Substitutions in a minibinder against an SRPBCC family protein

The target is an SRPBCC family protein from Actinomycetota, possibly a single domain of it, and the binder is a helical protein of 77 residues. All structures and binding effects here are computed, and none is measured.

Target sequence: MGRTTWRISSPAIEGRIAAPRAAVTVARVRVEESVEIARSPQEVWALVADPLNDPRWCRKVTSVEQSGPRAWRVVHKPVPLRPPAELRLEHLELDAPSRLRMREEDEASVFDVEYRLEPTPTGTRFTQVSEFEFKKLPRVLRKTFEHGVRRDVRAQLRALKGVLERGTST

Starting design: SEELKREVRKIFERFSRKYPDIDFSFAERYILKAIEKNPSEENILDALFDLSMKFRGNDPYIEALEEVQEVVEKNSR

The starting design lays its helix 3 along a target helix, with binder L45, L48, F49 and S52 covering target K143 through G148. Binder E41 forms a salt bridge with target K143, and binder D46 and D50 do the same with target R151. Helix 4 meets the target loop holding L137 and L141, while F26 and Y30 of helix 2 rest on target L81 in another loop. Each variant is compared with the parent, the best design at that point.

Variant 1. E42Q and E73W change helices 3 and 4. E42 lies against target H147 with a backbone hydrogen bond, and E73 touches target K143. The variant is predicted to associate less readily than the parent. No reliable pose emerges, so contacts cannot explain this, though removing two acids beside a basic stretch of the target may contribute. The parent stays.

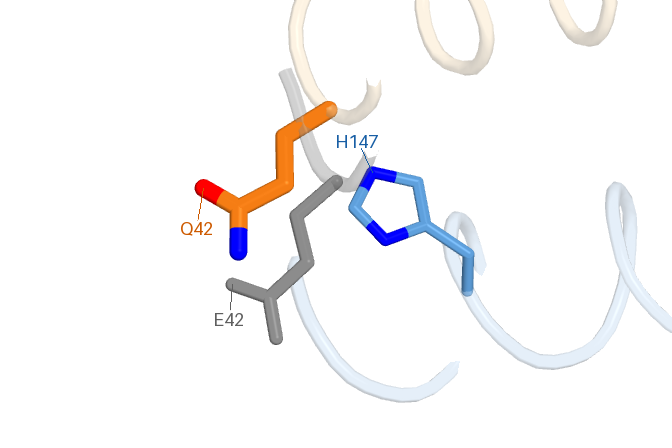
E42Q near target H147, with the old side chain in gray, the new one in orange and target residues in blue. Throughout, dashed lines are the polar contacts of just the one model drawn; the text counts only contacts that most of the models share.

Variant 2. Y30W enlarges a helix 2 ring resting on target L81, and F49Y adds a hydroxyl to the helix 3 ring covering target T144, F145 and G148. With both adopted, the target should be held more tightly. W30 still meets L81, and Y49 keeps F145 and G148. More nonpolar surface on the leucine could help, as could a hydroxyl near the target's charged side chains. The pair carries forward.

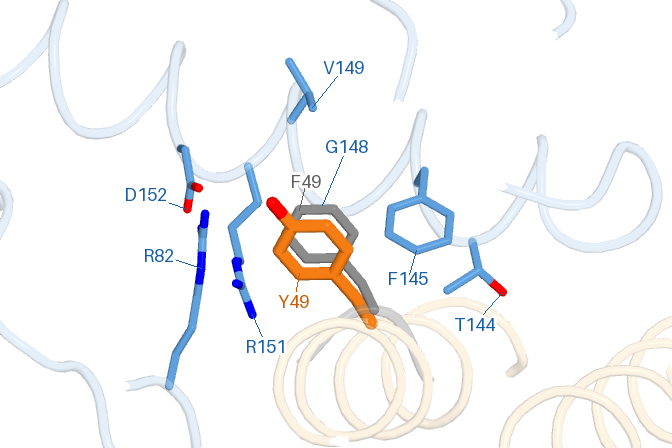
F49Y among target R82, T144, F145, G148, V149, R151 and D152.

Variant 3. E41D shortens the acid paired with target K143, and E42R reverses the charge beside target H147. We would expect binding to be far weaker than the parent's. Again the model settles on no dependable pose. Both variants lacking E42 fare poorly, suggesting that an acid suits this basic surface, though neither changes it alone. Both substitutions are dropped.

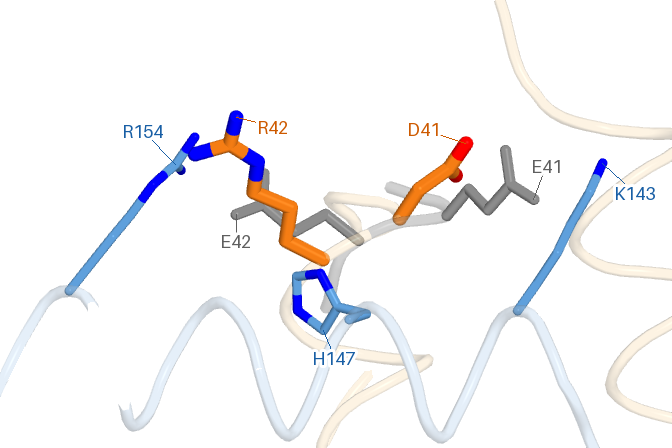
E42R and E41D with target K143, H147 and R154.

Variant 4. R56E alters a loop residue that touches target A108 and sits near the like charge of target R82. Q69V replaces a helix 4 amide that contacts target L141 and hydrogen bonds to target T144 and the backbone of V140 and T144. The complex is likely looser than the parent's. E56 gains a salt bridge with R82, but V69 keeps only L141, the pose shifts, and binder E73 leaves target K143. The lost hydrogen bonds plausibly outweigh the new charge pair. The parent stays.

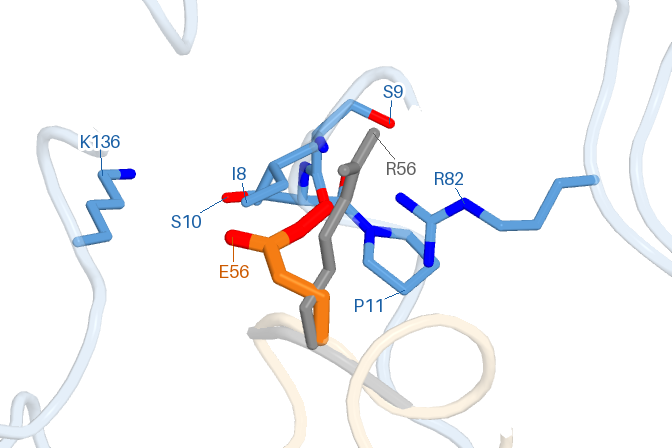
R56E, with the old binder laid onto the new pose, and target I8, S9, S10, P11, R82 and K136.

Variant 5. M53L changes a helix 3 residue lying on target R82 and F145, and Q69E turns the amide bonded to target V140 and T144 into an acid. With these in the binder, predicted affinity rises greatly. L53 fits against target V79 and F145, while E69 keeps its bonds to T144 and adds contact with target K143. Binder L48, L65 and E66 also gain contacts, though D50 and E66 each give one up. A compact leucine and a good hydrogen bond acceptor may together seat both helices better. Both carry forward.

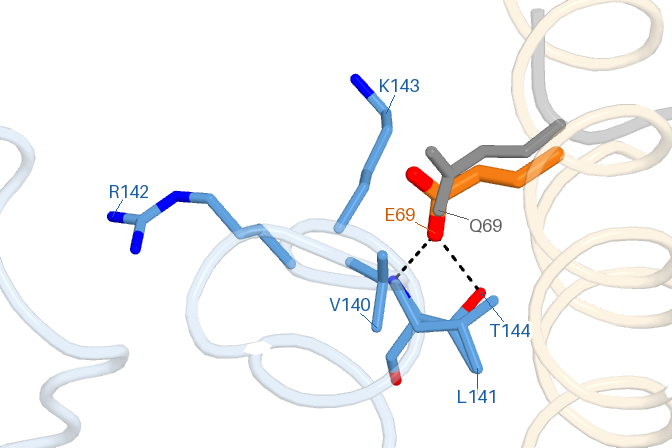
Q69E beside target V140, L141, R142, K143 and T144.

Variant 6. Y49F removes a hydroxyl that, in the current parent, bonds to target D152, and L53F puts a ring in place of the leucine on target V79 and F145. Computed binding strength seems lower than the parent's. F49 keeps the nonpolar contacts but cannot make the hydrogen bond. F53 trades V79 for target R82, the pose shifts, and binder L51 reaches target L81. The result fits a useful role for the hydroxyl, and neither substitution is kept.

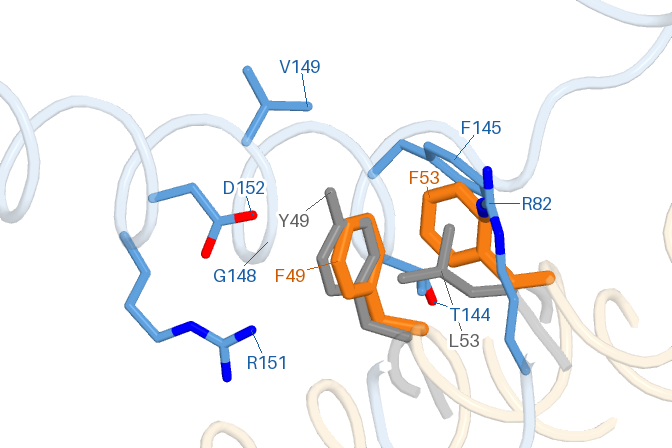
Y49F and L53F with target R82, T144, F145, G148, V149, R151 and D152.

Variant 7. I62M and E66N both lie in helix 4. I62 touches target L137, V140 and L141, and E66 touches V140 and bonds to the L141 backbone. The variant is predicted to associate more readily than the parent. M62 reaches target F134 while staying on L141, and N66 keeps the backbone bond and adds packing against L141. A flexible methionine and a short neutral amide probably suit this largely nonpolar patch. The pair joins the parent.

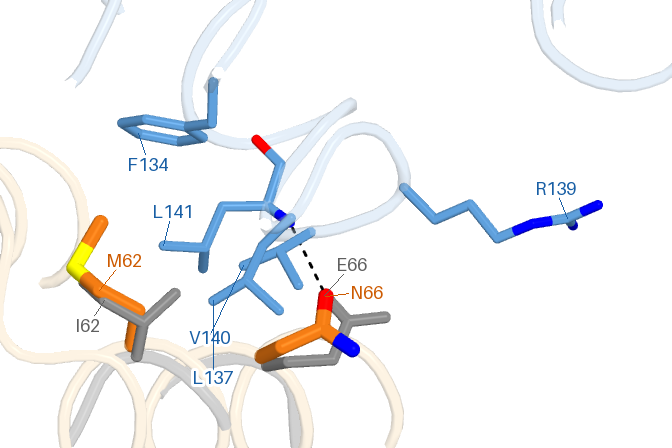
I62M and E66N against target F134, L137, R139, V140 and L141.

Variant 8. K54I replaces a helix 3 lysine bonded to the backbone of target L81. E69K reverses the charge of a residue that rests on target L141 and K143 and bonds to T144 and the backbone of K143 and T144. Should these be adopted, the model has the target held far more weakly. I54 meets target V79, L81 and R82, but K69 only grazes target V140 and T144. The pose shifts, and despite new contacts for binder R56 and M62, binder E41, L45 and L48 lose some of theirs. Lysine cannot accept those hydrogen bonds and brings positive charge near K143, making it the likelier cause. The parent stays.

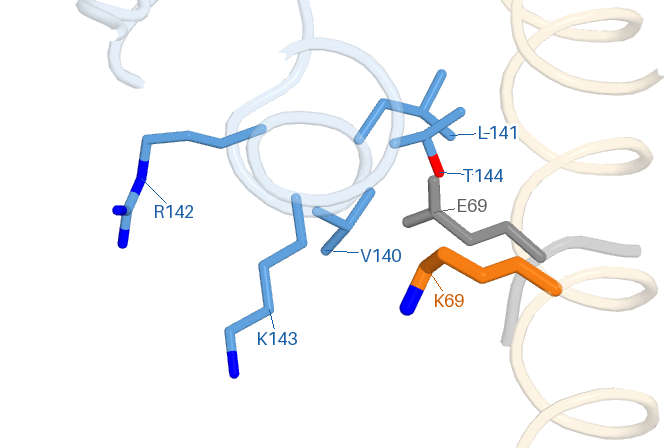
E69K beside target V140, L141, R142, K143 and T144.

Variant 9. E41Y replaces the acid bridged to target K143, and E69Q restores the amide at the position bonded to target K143 and T144. We would expect binding on par with the parent's. Y41 hardly reaches K143, while Q69 reproduces the contacts of E69. Accepting hydrogen bonds thus appears to matter more than charge at position 69, which cautions against crediting Q69E alone in variant 5. The parent is unchanged.

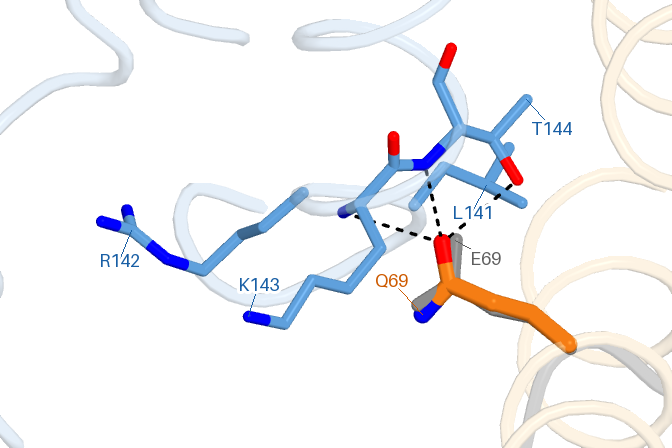
E69Q beside target L141, R142, K143 and T144.

Variant 10. S52A and K54Y change helix 3, where S52 touches target F145 and K54 bonds to the target L81 backbone. The complex is likely no different in strength from the parent's. A52 still meets F145, and Y54 exchanges the hydrogen bond for packing on L81. The serine hydroxyl seems dispensable, and the exchange may be roughly even. Neither is kept.

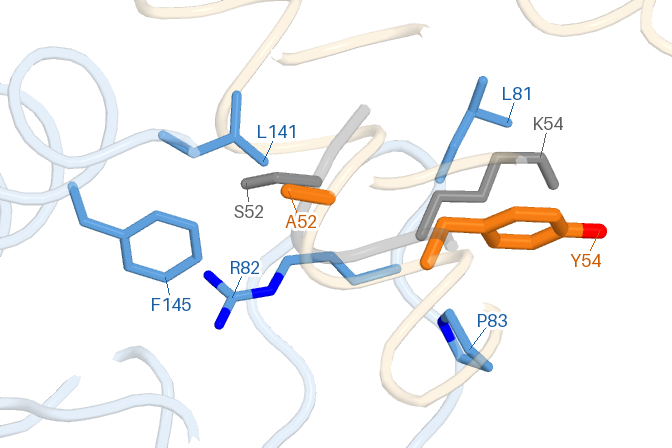
K54Y and S52A with target L81, R82, P83, L141 and F145.

Variant 11. L48M and L53Y replace two helix 3 leucines, the first on target T144 and the second now on target P78 and F145. With these in the binder, predicted affinity falls. M48 makes only glancing contact with target L141 and T144. Y53 leaves F145 for target V79 and R82 and bonds to target K60, and binder N66 loses its packing on L141. The new polar contacts apparently do not repay the lost nonpolar ones. The parent stays.

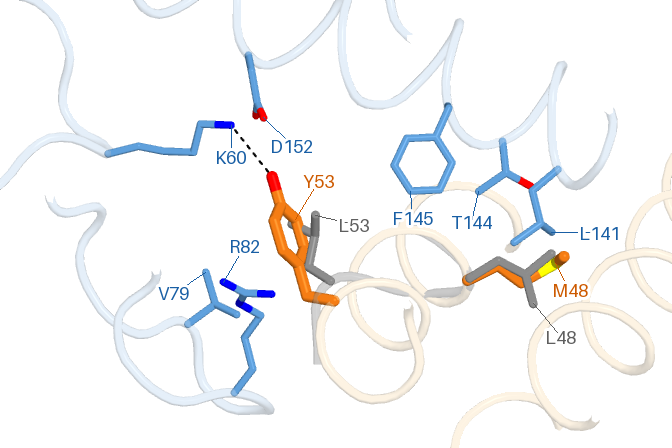
L53Y and L48M with target K60, V79, R82, L141, T144, F145 and D152.

Variant 12. E41D shortens the partner of target K143, and L53F enlarges the residue on target P78 and F145. Computed binding strength seems level with the parent's. D41 has no lasting contact, and F53 keeps F145 while adding target R82. Binder D50 and L51 gain target L81, but D50 loses its bridge to target R151 and binder M62 leaves target L141. Since both substitutions are tolerated here, E42R and Y49F become the likelier causes in variants 3 and 6. The parent is retained.

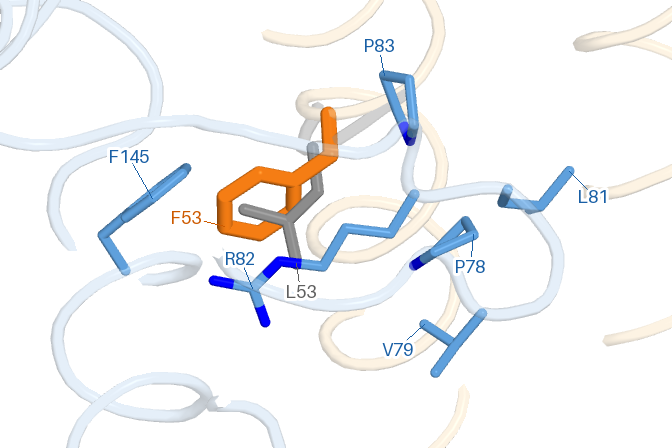
L53F among target P78, V79, L81, R82, P83 and F145.

Variant 13. W30Y and N66E restore two starting residues. W30 rests on target L81, while N66 touches target V140 and L141 and bonds to the L141 backbone. The variant is predicted to associate far less readily than the parent. Y30 still meets L81, but E66 loses V140 and the hydrogen bond. Binder D59 loses a salt bridge with target K136, and binder E69 its bond to the target K143 backbone. The damage centers on helix 4, hinting at N66E, although glutamate made the L141 bond in an earlier parent and W30Y may contribute. Both are dropped.

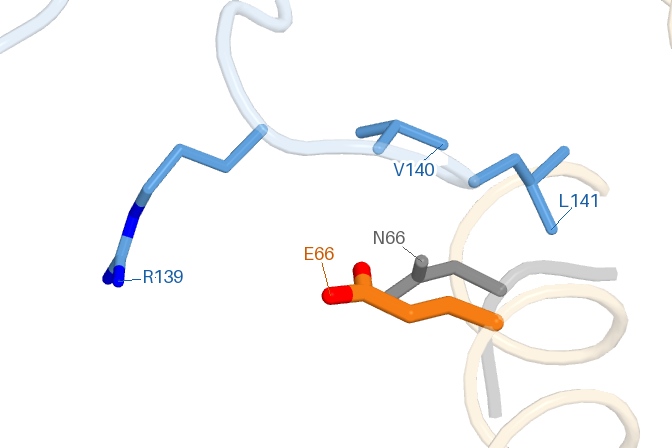
N66E beside target R139, V140 and L141.

Variant 14. L45T shrinks a helix 3 residue spanning target K143, T144 and H147, and L65F enlarges a helix 4 residue on target L141. With both adopted, the target should be held about equally tightly. T45 keeps T144 and H147, and F65 stays on L141. Binder E41 loses its salt bridge, and binder L48 and Y49 leave T144. The contacts do not explain why these losses cost so little. The parent stays.

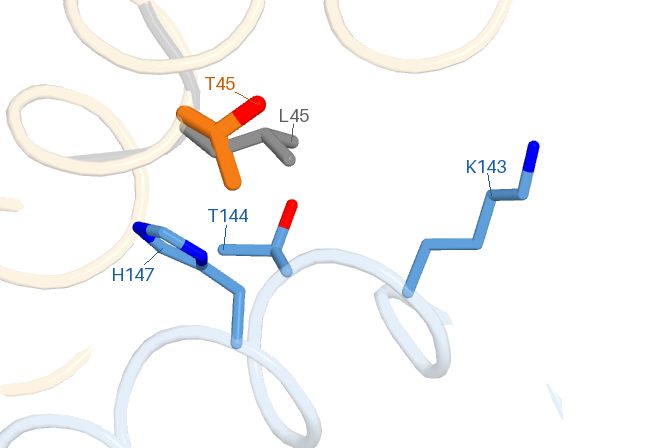
L45T with target K143, T144 and H147.

Variant 15. K54I replaces the lysine bonded to the target L81 backbone, and E63F replaces a helix 4 acid that only brushes target L137. We would expect binding to be stronger than the parent's. I54 lies against L81, and both it and binder R56 make backbone hydrogen bonds with target R82. F63 covers target L137 and V140. Nonpolar side chains probably bury these loop residues better than charged ones, and the result further implicates E69K in variant 8. Both carry forward.

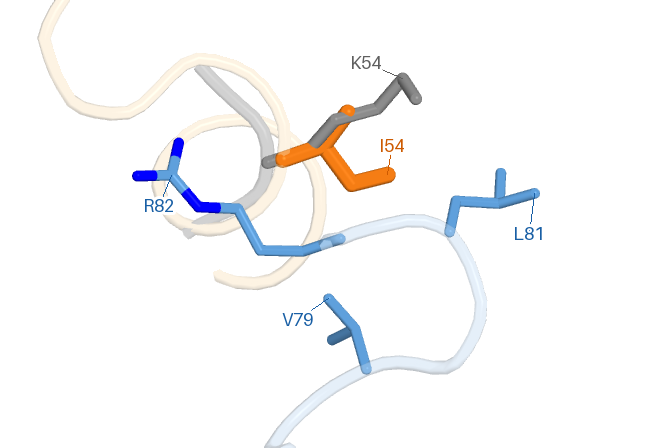
K54I beside target V79, L81 and R82.

Variant 16. K18R changes a helix 1 residue with no lasting target contact, and E41Q neutralizes the partner of target K143. The complex is likely about as tight as the parent's. Neither new residue holds a contact, and binder L45 slips off K143. The salt bridge again looks expendable, perhaps because it lies at the interface edge. The parent stays.

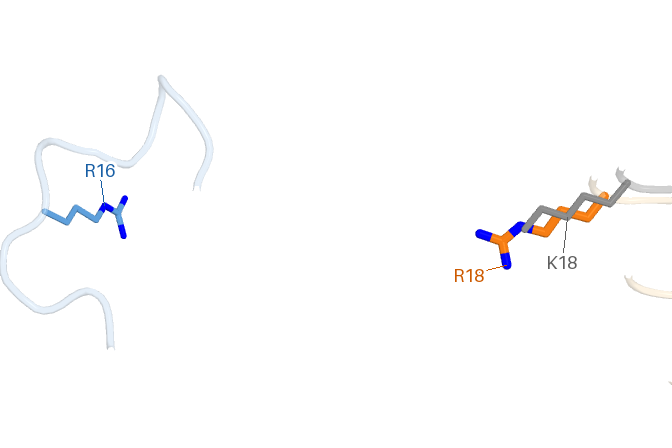
K18R with target R16.

The best design overall is variant 15, which carries Y30W, F49Y, M53L, K54I, I62M, E63F, E66N and Q69E. It is predicted to bind far better than the starting design, with a confidently modelled interface.

Final design: SEELKREVRKIFERFSRKYPDIDFSFAERWILKAIEKNPSEENILDALYDLSLIFRGNDPYMFALNEVEEVVEKNSR

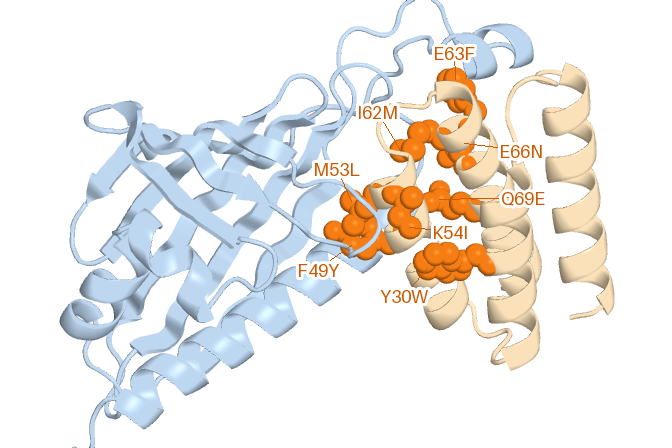
The final complex, with the target in pale blue, the binder in pale orange and side chains that differ from the start as orange spheres.

The predictions favor a binder that grips the target helix with helix 3 and the preceding loop with helix 4. On helix 3, they favor tyrosine at 49 to cover target F145 and bond to target D152, leucine at 48 on target T144, and leucine at 53, where phenylalanine is tolerated. Binder F26 and I54 cover target L81. Tryptophan at 30 belongs to the favored design, although it shows no contact in the final model.

On helix 4, the predictions favor nonpolar residues at 62, 63 and 65 against target F134, L137, V140 and L141. They also favor asparagine at 66 for the L141 backbone, and glutamate or glutamine at 69 to bond with target K143 and T144. Acids at binder 42, 46 and 50 complement target H147 and R151, while positions 41, 45 and 52 appear more forgiving.

The changes to avoid are lysine or valine at 69, loss of the acid at 42 or the hydroxyl at 49, tyrosine at 53, and a return to glutamate at 66. Every substitution comes paired with another, so these preferences for single positions remain inferences.